Scientist: How does a small helical protein grip a surface that mixes exposed aromatic and aliphatic side chains with a histidine, a glutamate and a proline-bearing loop? That is the problem at this site on a DUF7079 domain-containing protein from Pseudomonas.

The target is: MKRELSPAELYELRATLSWIFVHTGVDFPYIASKVEGYDPEQIKDILYAEVAVICAGNLECVLPPNWTGFDPDALNQDIEQMLLAIQNSWIRRQLHKMHAAWLRYSYREVWDDITAHCEGWR

The starting minibinder, 69 residues long, is: SRFLRLYFRMMASLRRRIRALGKESVTEEEYEKLVEEVIEELGDLSDEEKSFIRKFARNVLEVYMGLRN

Predicted starting complex, target first:
């Protein structure tokens, strides 16, 4: 089901997936319950090409540790700014593609953990 | 591609070096120093490849720093 997501749906999905990158334990059953109704390829793209790009620095010891969660408004704004920047710059677009590919590889266990709780995706 | 493979090698090495410091986070200066150490570690890099590493590592840092304010 590859339908266009509403802004409200996208906002909530981004916020939900961002919890993966907070230093607390990750509630994968809860995350799965929130994403199971969507096309898995759309969720995978949001996870690795949007949310992880903004948030994975929290786990990489590049940013100060975030134990309380990402502000959904700030997250959504940062993602939208990034998407505009890559739309307007070939070089930024190539950098983004490479970084997203790295995140898909380096955080692949996250996707496995989400899908393990999404029986409707098989 | 050759540059995607180089990017993966760079990021894997950078991740290891950052984590080995044992800090909660690194400063911008520490990050840049680690990038130079990665360039030395990878060895046999052309000037073009070194420039690629520095540019792309800087871009990653700038993306992450946007979340710190």

Colleague: The structures and binding changes here are all computed, not measured. The binder's first and third helices rest against target helices, while the loop after its first helix meets the target loop spanning C61 to P65. Each design is built on the best so far, called the reference. Residues belong to the binder unless marked as the target's.

Scientist: True or false: Y7→K boosts predicted affinity.

Colleague: False; it falls sharply. In the first helix, Y7 lies against target M98, H99 and W102 and hydrogen-bonds to that histidine. The variant has no reliable pose, but a flexible, charged lysine is probably a poor substitute for a ring among these largely nonpolar neighbours. Y7 stays.

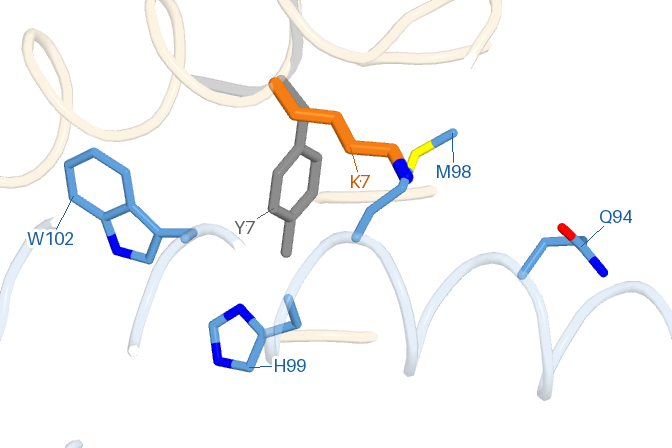
Y7→K overlaid on the reference pose, with the old side chain gray, the new one orange, and target Q94, M98, H99 and W102 blue. Only one of the repeated predictions is pictured each time, with dashes for its possible hydrogen bonds; the text goes by what most predictions agree on, which may be fewer bonds.

Scientist: Choose a label for L4→A: beneficial, detrimental or neutral.

Colleague: Beneficial, in the prediction. L4, early in the first helix, rests on target M98, which alanine only grazes. Meanwhile Y7 gains contact with target L95, so removing bulk may let the helix settle more comfortably. This design becomes the reference.

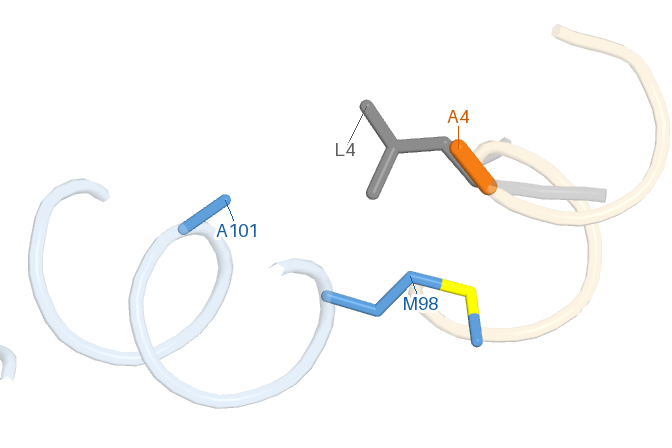
L4→A beside target M98 and A101.

Scientist: How does M11→N compare with that reference?

Colleague: It is predicted to underperform badly. M11, in the first helix, leans on target W102, a favorable pairing of thioether and indole. No dependable pose emerges with asparagine, which is probably too short and polar to cover that ring.

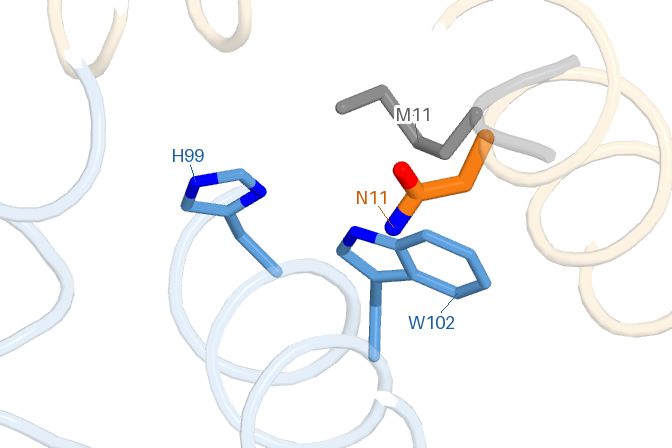
M11→N overlaid on the reference pose, near target H99 and W102.

Scientist: Does F8→L with Y31→F raise, lower or preserve binding?

Colleague: It lowers predicted binding greatly. F8, in the first helix, nestles among target A101, W102 and Y105, whereas Y31, in the second, only brushes target V62. Losing a ring between two target aromatics is the likelier cause, but the pose is uncertain and neither mutation appears alone.

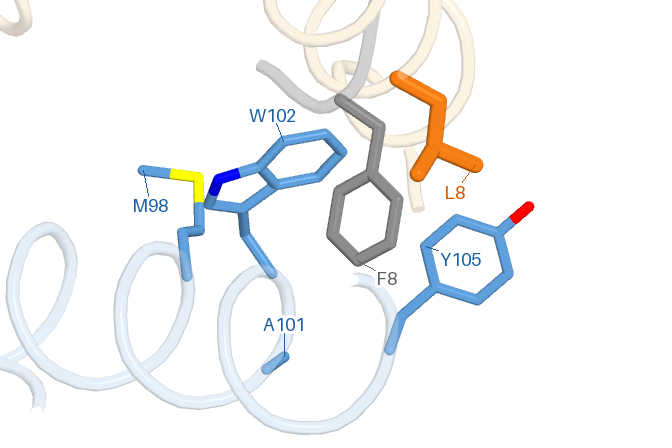
F8→L overlaid on the reference pose, with target M98, A101, W102 and Y105.

Scientist: Is binding stronger or weaker with M11→R and M65→D?

Colleague: Much weaker, as modelled, with no trustworthy pose. Arginine puts a charge where M11 covers target W102, and aspartate adds another in the third helix, where M65 skims target L63. Either could be costly to shield from water, so both methionines stay.

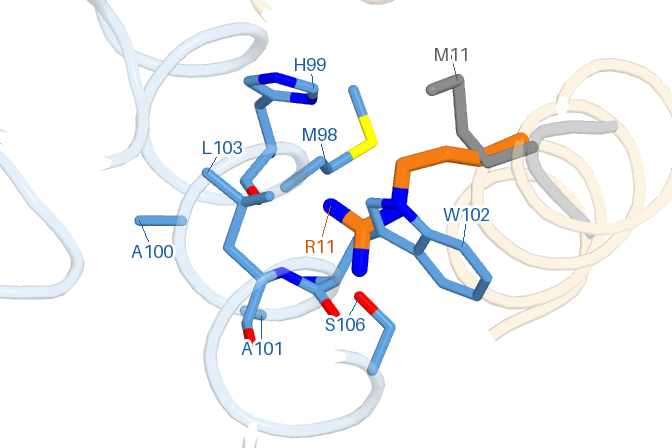
M11→R overlaid on the reference pose, amid target residues including H99, W102 and S106.

Scientist: Rate F8→I plus V63→R as positive, negative or null for affinity.

Colleague: Strongly negative, by prediction. Beta-branched isoleucine lacks the flat face that F8 offers target W102 and Y105. In the third helix, arginine replaces a small hydrophobe resting on target V53. Both could hurt, and without a reliable pose or separate variants the blame cannot be divided.

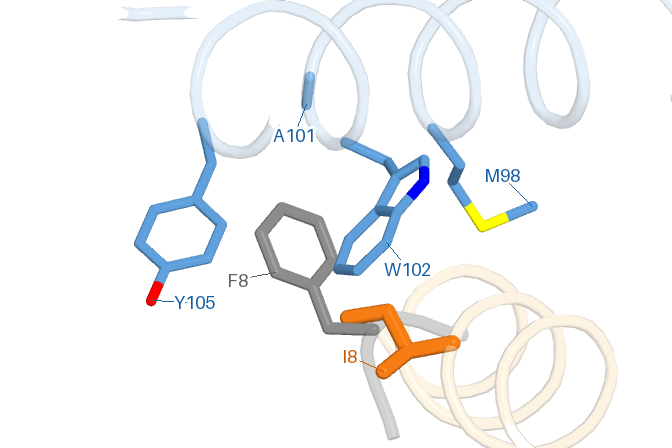
F8→I with target M98, A101, W102 and Y105.

Scientist: True or false: R68→P increases affinity.

Colleague: False; predicted affinity goes down. Neither residue makes a consistent target contact from this spot in the binder's tail, so contacts don't explain the loss. R68 stays.

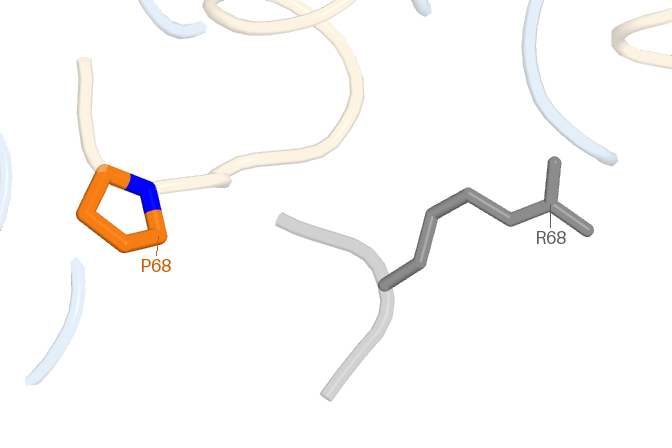
R68→P, with the old binder overlaid on the new pose and no target residue near enough to draw.

Scientist: Which label suits S25→E together with L61→F?

Colleague: Detrimental, by a wide computed margin. S25, in the binder's loop, sits against target L63, and L61, in the third helix, just reaches target V62. The variant cannot be placed with confidence. Glutamate may be unwelcome beside that nonpolar target loop, though this pair alone cannot show it.

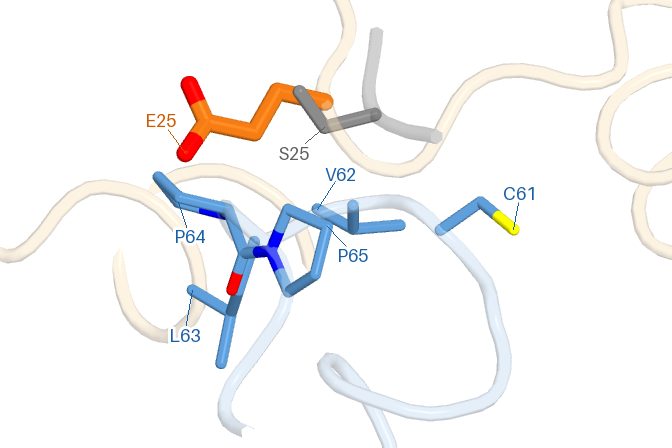
S25→E overlaid on the reference pose, beside target residues C61 to P65.

Scientist: Evaluate K23→T against the reference.

Colleague: It is expected to fall far short. Lysine and threonine both make only glancing contact with target C61, but nearby S25 loses its hold on target L63. Perhaps the branched threonine alters the shape of the binder's loop. The reference still carries only L4→A.

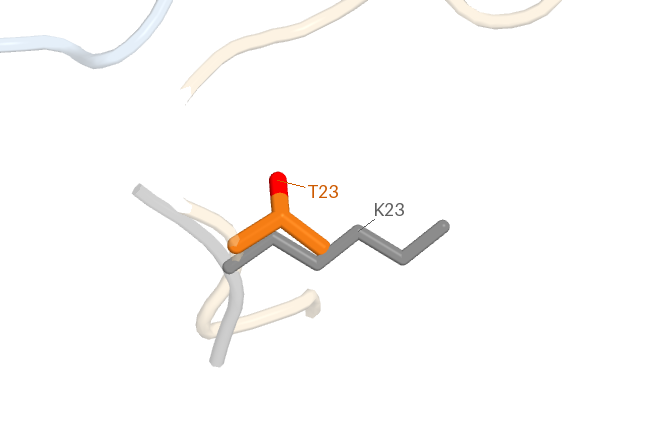
K23→T, with no target residue near enough to draw.

Scientist: Do M11→F and S25→F together raise, lower or preserve binding?

Colleague: They lower it steeply in the prediction, although both rings touch more of the target. F11 reaches target H99 as well as W102, and F25 extends from target L63 to C61 and P64. However, Y7 loses its contact with target L95 and its hydrogen bond to target H99, and A12 comes off target W102. The added bulk may unseat the first helix, and either ring could be responsible.

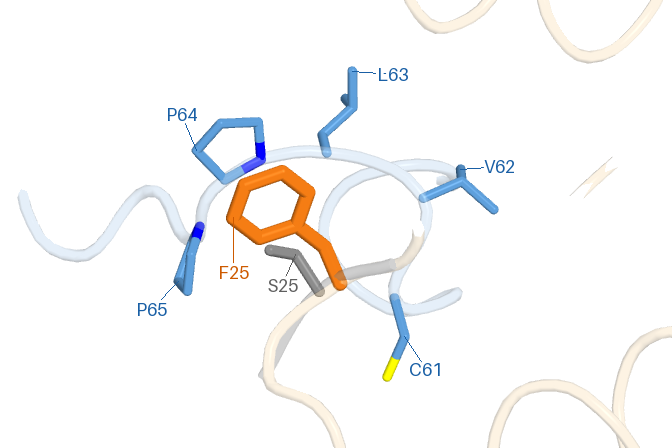
S25→F beside target C61, V62, L63, P64 and P65.

Scientist: Pick the word for binding with F56→A: stronger or weaker?

Colleague: Stronger, by a large predicted margin. F56, in the third helix, presses on target L95 and M98, while alanine hardly reaches that leucine. S25 gains target P64, and Y7 gives up both its contact with target L95 and its hydrogen bond to target H99. The ring plausibly crowds the target helix, hindering a better overall fit. A56 joins A4 in the new reference.

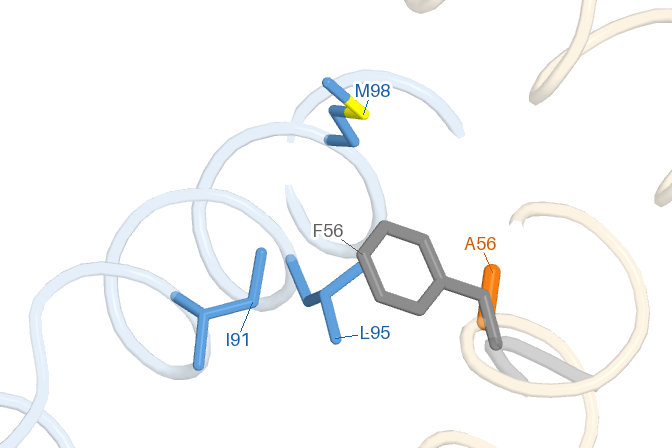
F56→A facing target I91, L95 and M98.

Scientist: How would you rate Y7→F with K55→I for affinity?

Colleague: Positive, as computed. F7 keeps tyrosine's contacts with target M98, H99 and W102, and the hydroxyl may be expendable because its hydrogen bond is already absent in the reference. In the third helix, K55 lies against target I91, whereas I55 lightly touches target L95. F52 also gains target L95, while S25 leaves target P64. A less polar face may suit this patch, but neither mutation earns the credit alone. Both are carried forward.

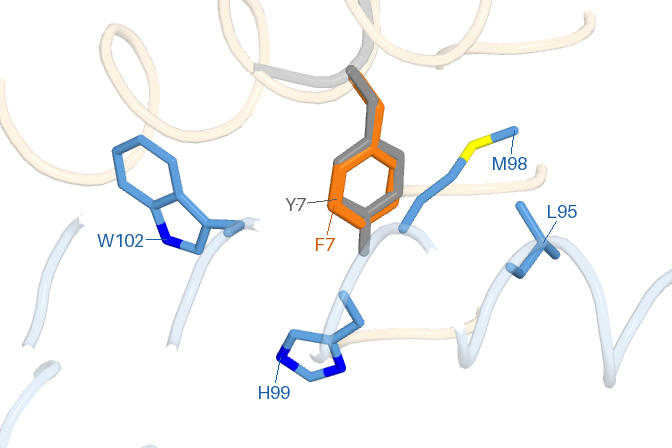
Y7→F with target L95, M98, H99 and W102.

Scientist: True or false: L61→F on its own boosts affinity.

Colleague: False; predicted affinity stays about level. Phenylalanine turns a marginal contact with target V62 into a full one, V26 gains packing and a backbone hydrogen bond with the same residue, and S25 regains target P64. None of this brings a clear advantage, so L61 stays. The result casts suspicion on S25→E in the earlier pair, although the reference has since changed.

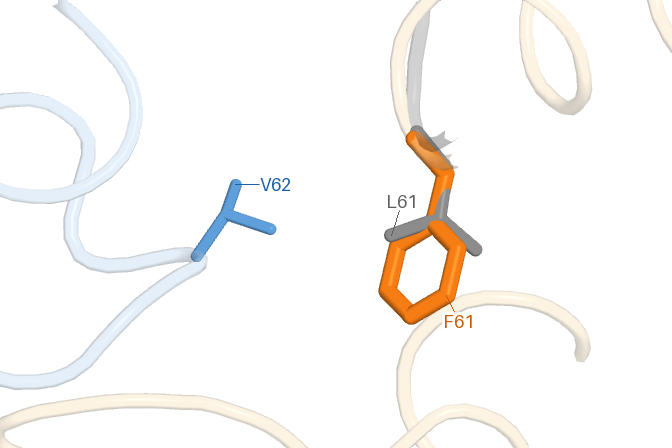
L61→F next to target V62.

Scientist: Is A56→L beneficial, detrimental or neutral?

Colleague: Severely detrimental, in the prediction. Leucine restores firm contact with target L95, but F52 loses target L95 and M98. Both leucine and phenylalanine fare much worse than alanine here, suggesting that the helices need a small residue to fit together. A56 stays.

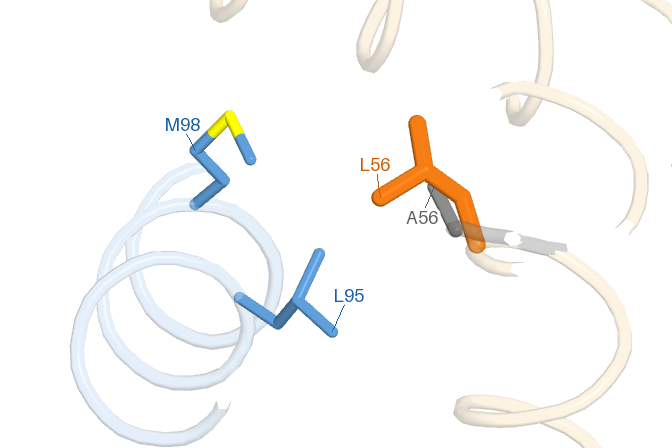
A56→L facing target L95 and M98.

Scientist: How does A12→K with V63→I measure up to the reference?

Colleague: It is predicted to roughly match it. In the first helix, K12 keeps alanine's contact with target W102, presumably through its hydrocarbon stem. I63 retains target V53 and adds target I54, and S25 picks up target P64. The pair seems tolerated, but isn't carried forward.

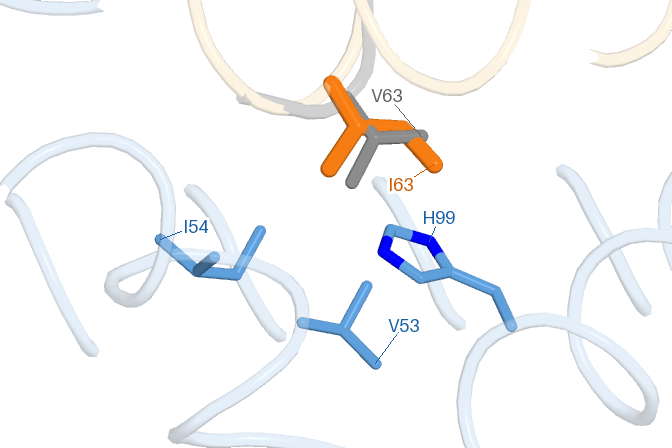
V63→I with target V53, I54 and H99.

Scientist: Does L42→F raise, lower or preserve binding?

Colleague: It roughly preserves predicted binding. This second-helix position has no persistent target contact with either side chain, which fits the lack of effect. The reference is unchanged.

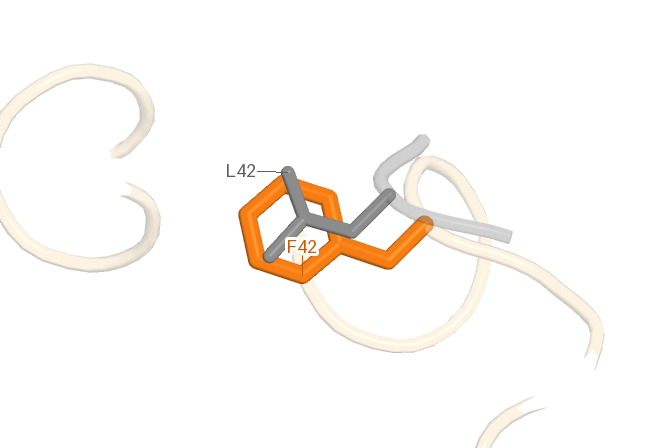
L42→F, with no target residue near enough to draw.

Scientist: Which design ranks best overall?

Colleague: The one carrying L4→A, Y7→F, K55→I and F56→A. It ranks far above the start, and its interface is predicted with confidence.

Its sequence is: SRFARLFFRMMASLRRRIRALGKESVTEEEYEKLVEEVIEELGDLSDEEKSFIRIAARNVLEVYMGLRN

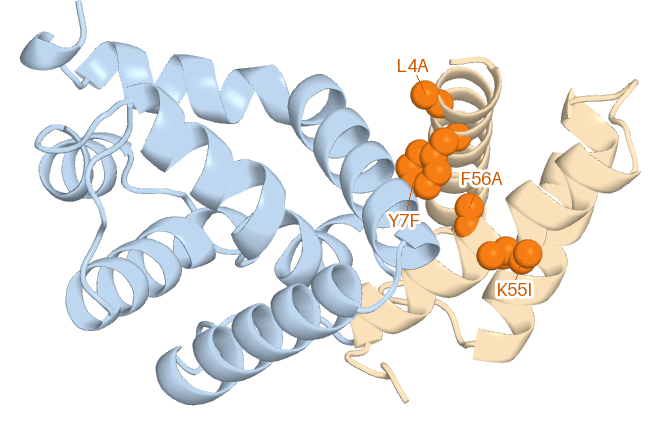
The final complex, with the target pale blue, the binder pale orange, and side chains that differ from the start as orange spheres.

Scientist: So what does this target want from a binder?

Colleague: The predictions favor a nonpolar first-helix face around target W102. That means a ring at position 7 against target M98, H99 and W102, methionine at 11 on the tryptophan, and probably a ring at 8 reaching target A101 and Y105, though that evidence comes from paired mutations. Alongside them, R15 forms a salt bridge with target E60 and a hydrogen bond with target S106.

On the third helix, the modelled interface has F52 covering target L95 and M98, a modest aliphatic residue at 63 on target V53, and Y64 spanning target V53, A56, G57 and V62 while hydrogen-bonding to target H99. In the loop, S25 meets target L63 and V26 pairs its backbone with target C61. R15, V26, F52 and Y64 are never varied, so their roles rest on the modelled structure alone.

The predictions also favor alanine at 4 and especially 56, where larger residues touch more of the target yet rank lower. They disfavor lysine at 7, asparagine at 11, threonine at 23 and proline at 68. Less certainly, they argue against charge or a bulky ring at 11 and 25.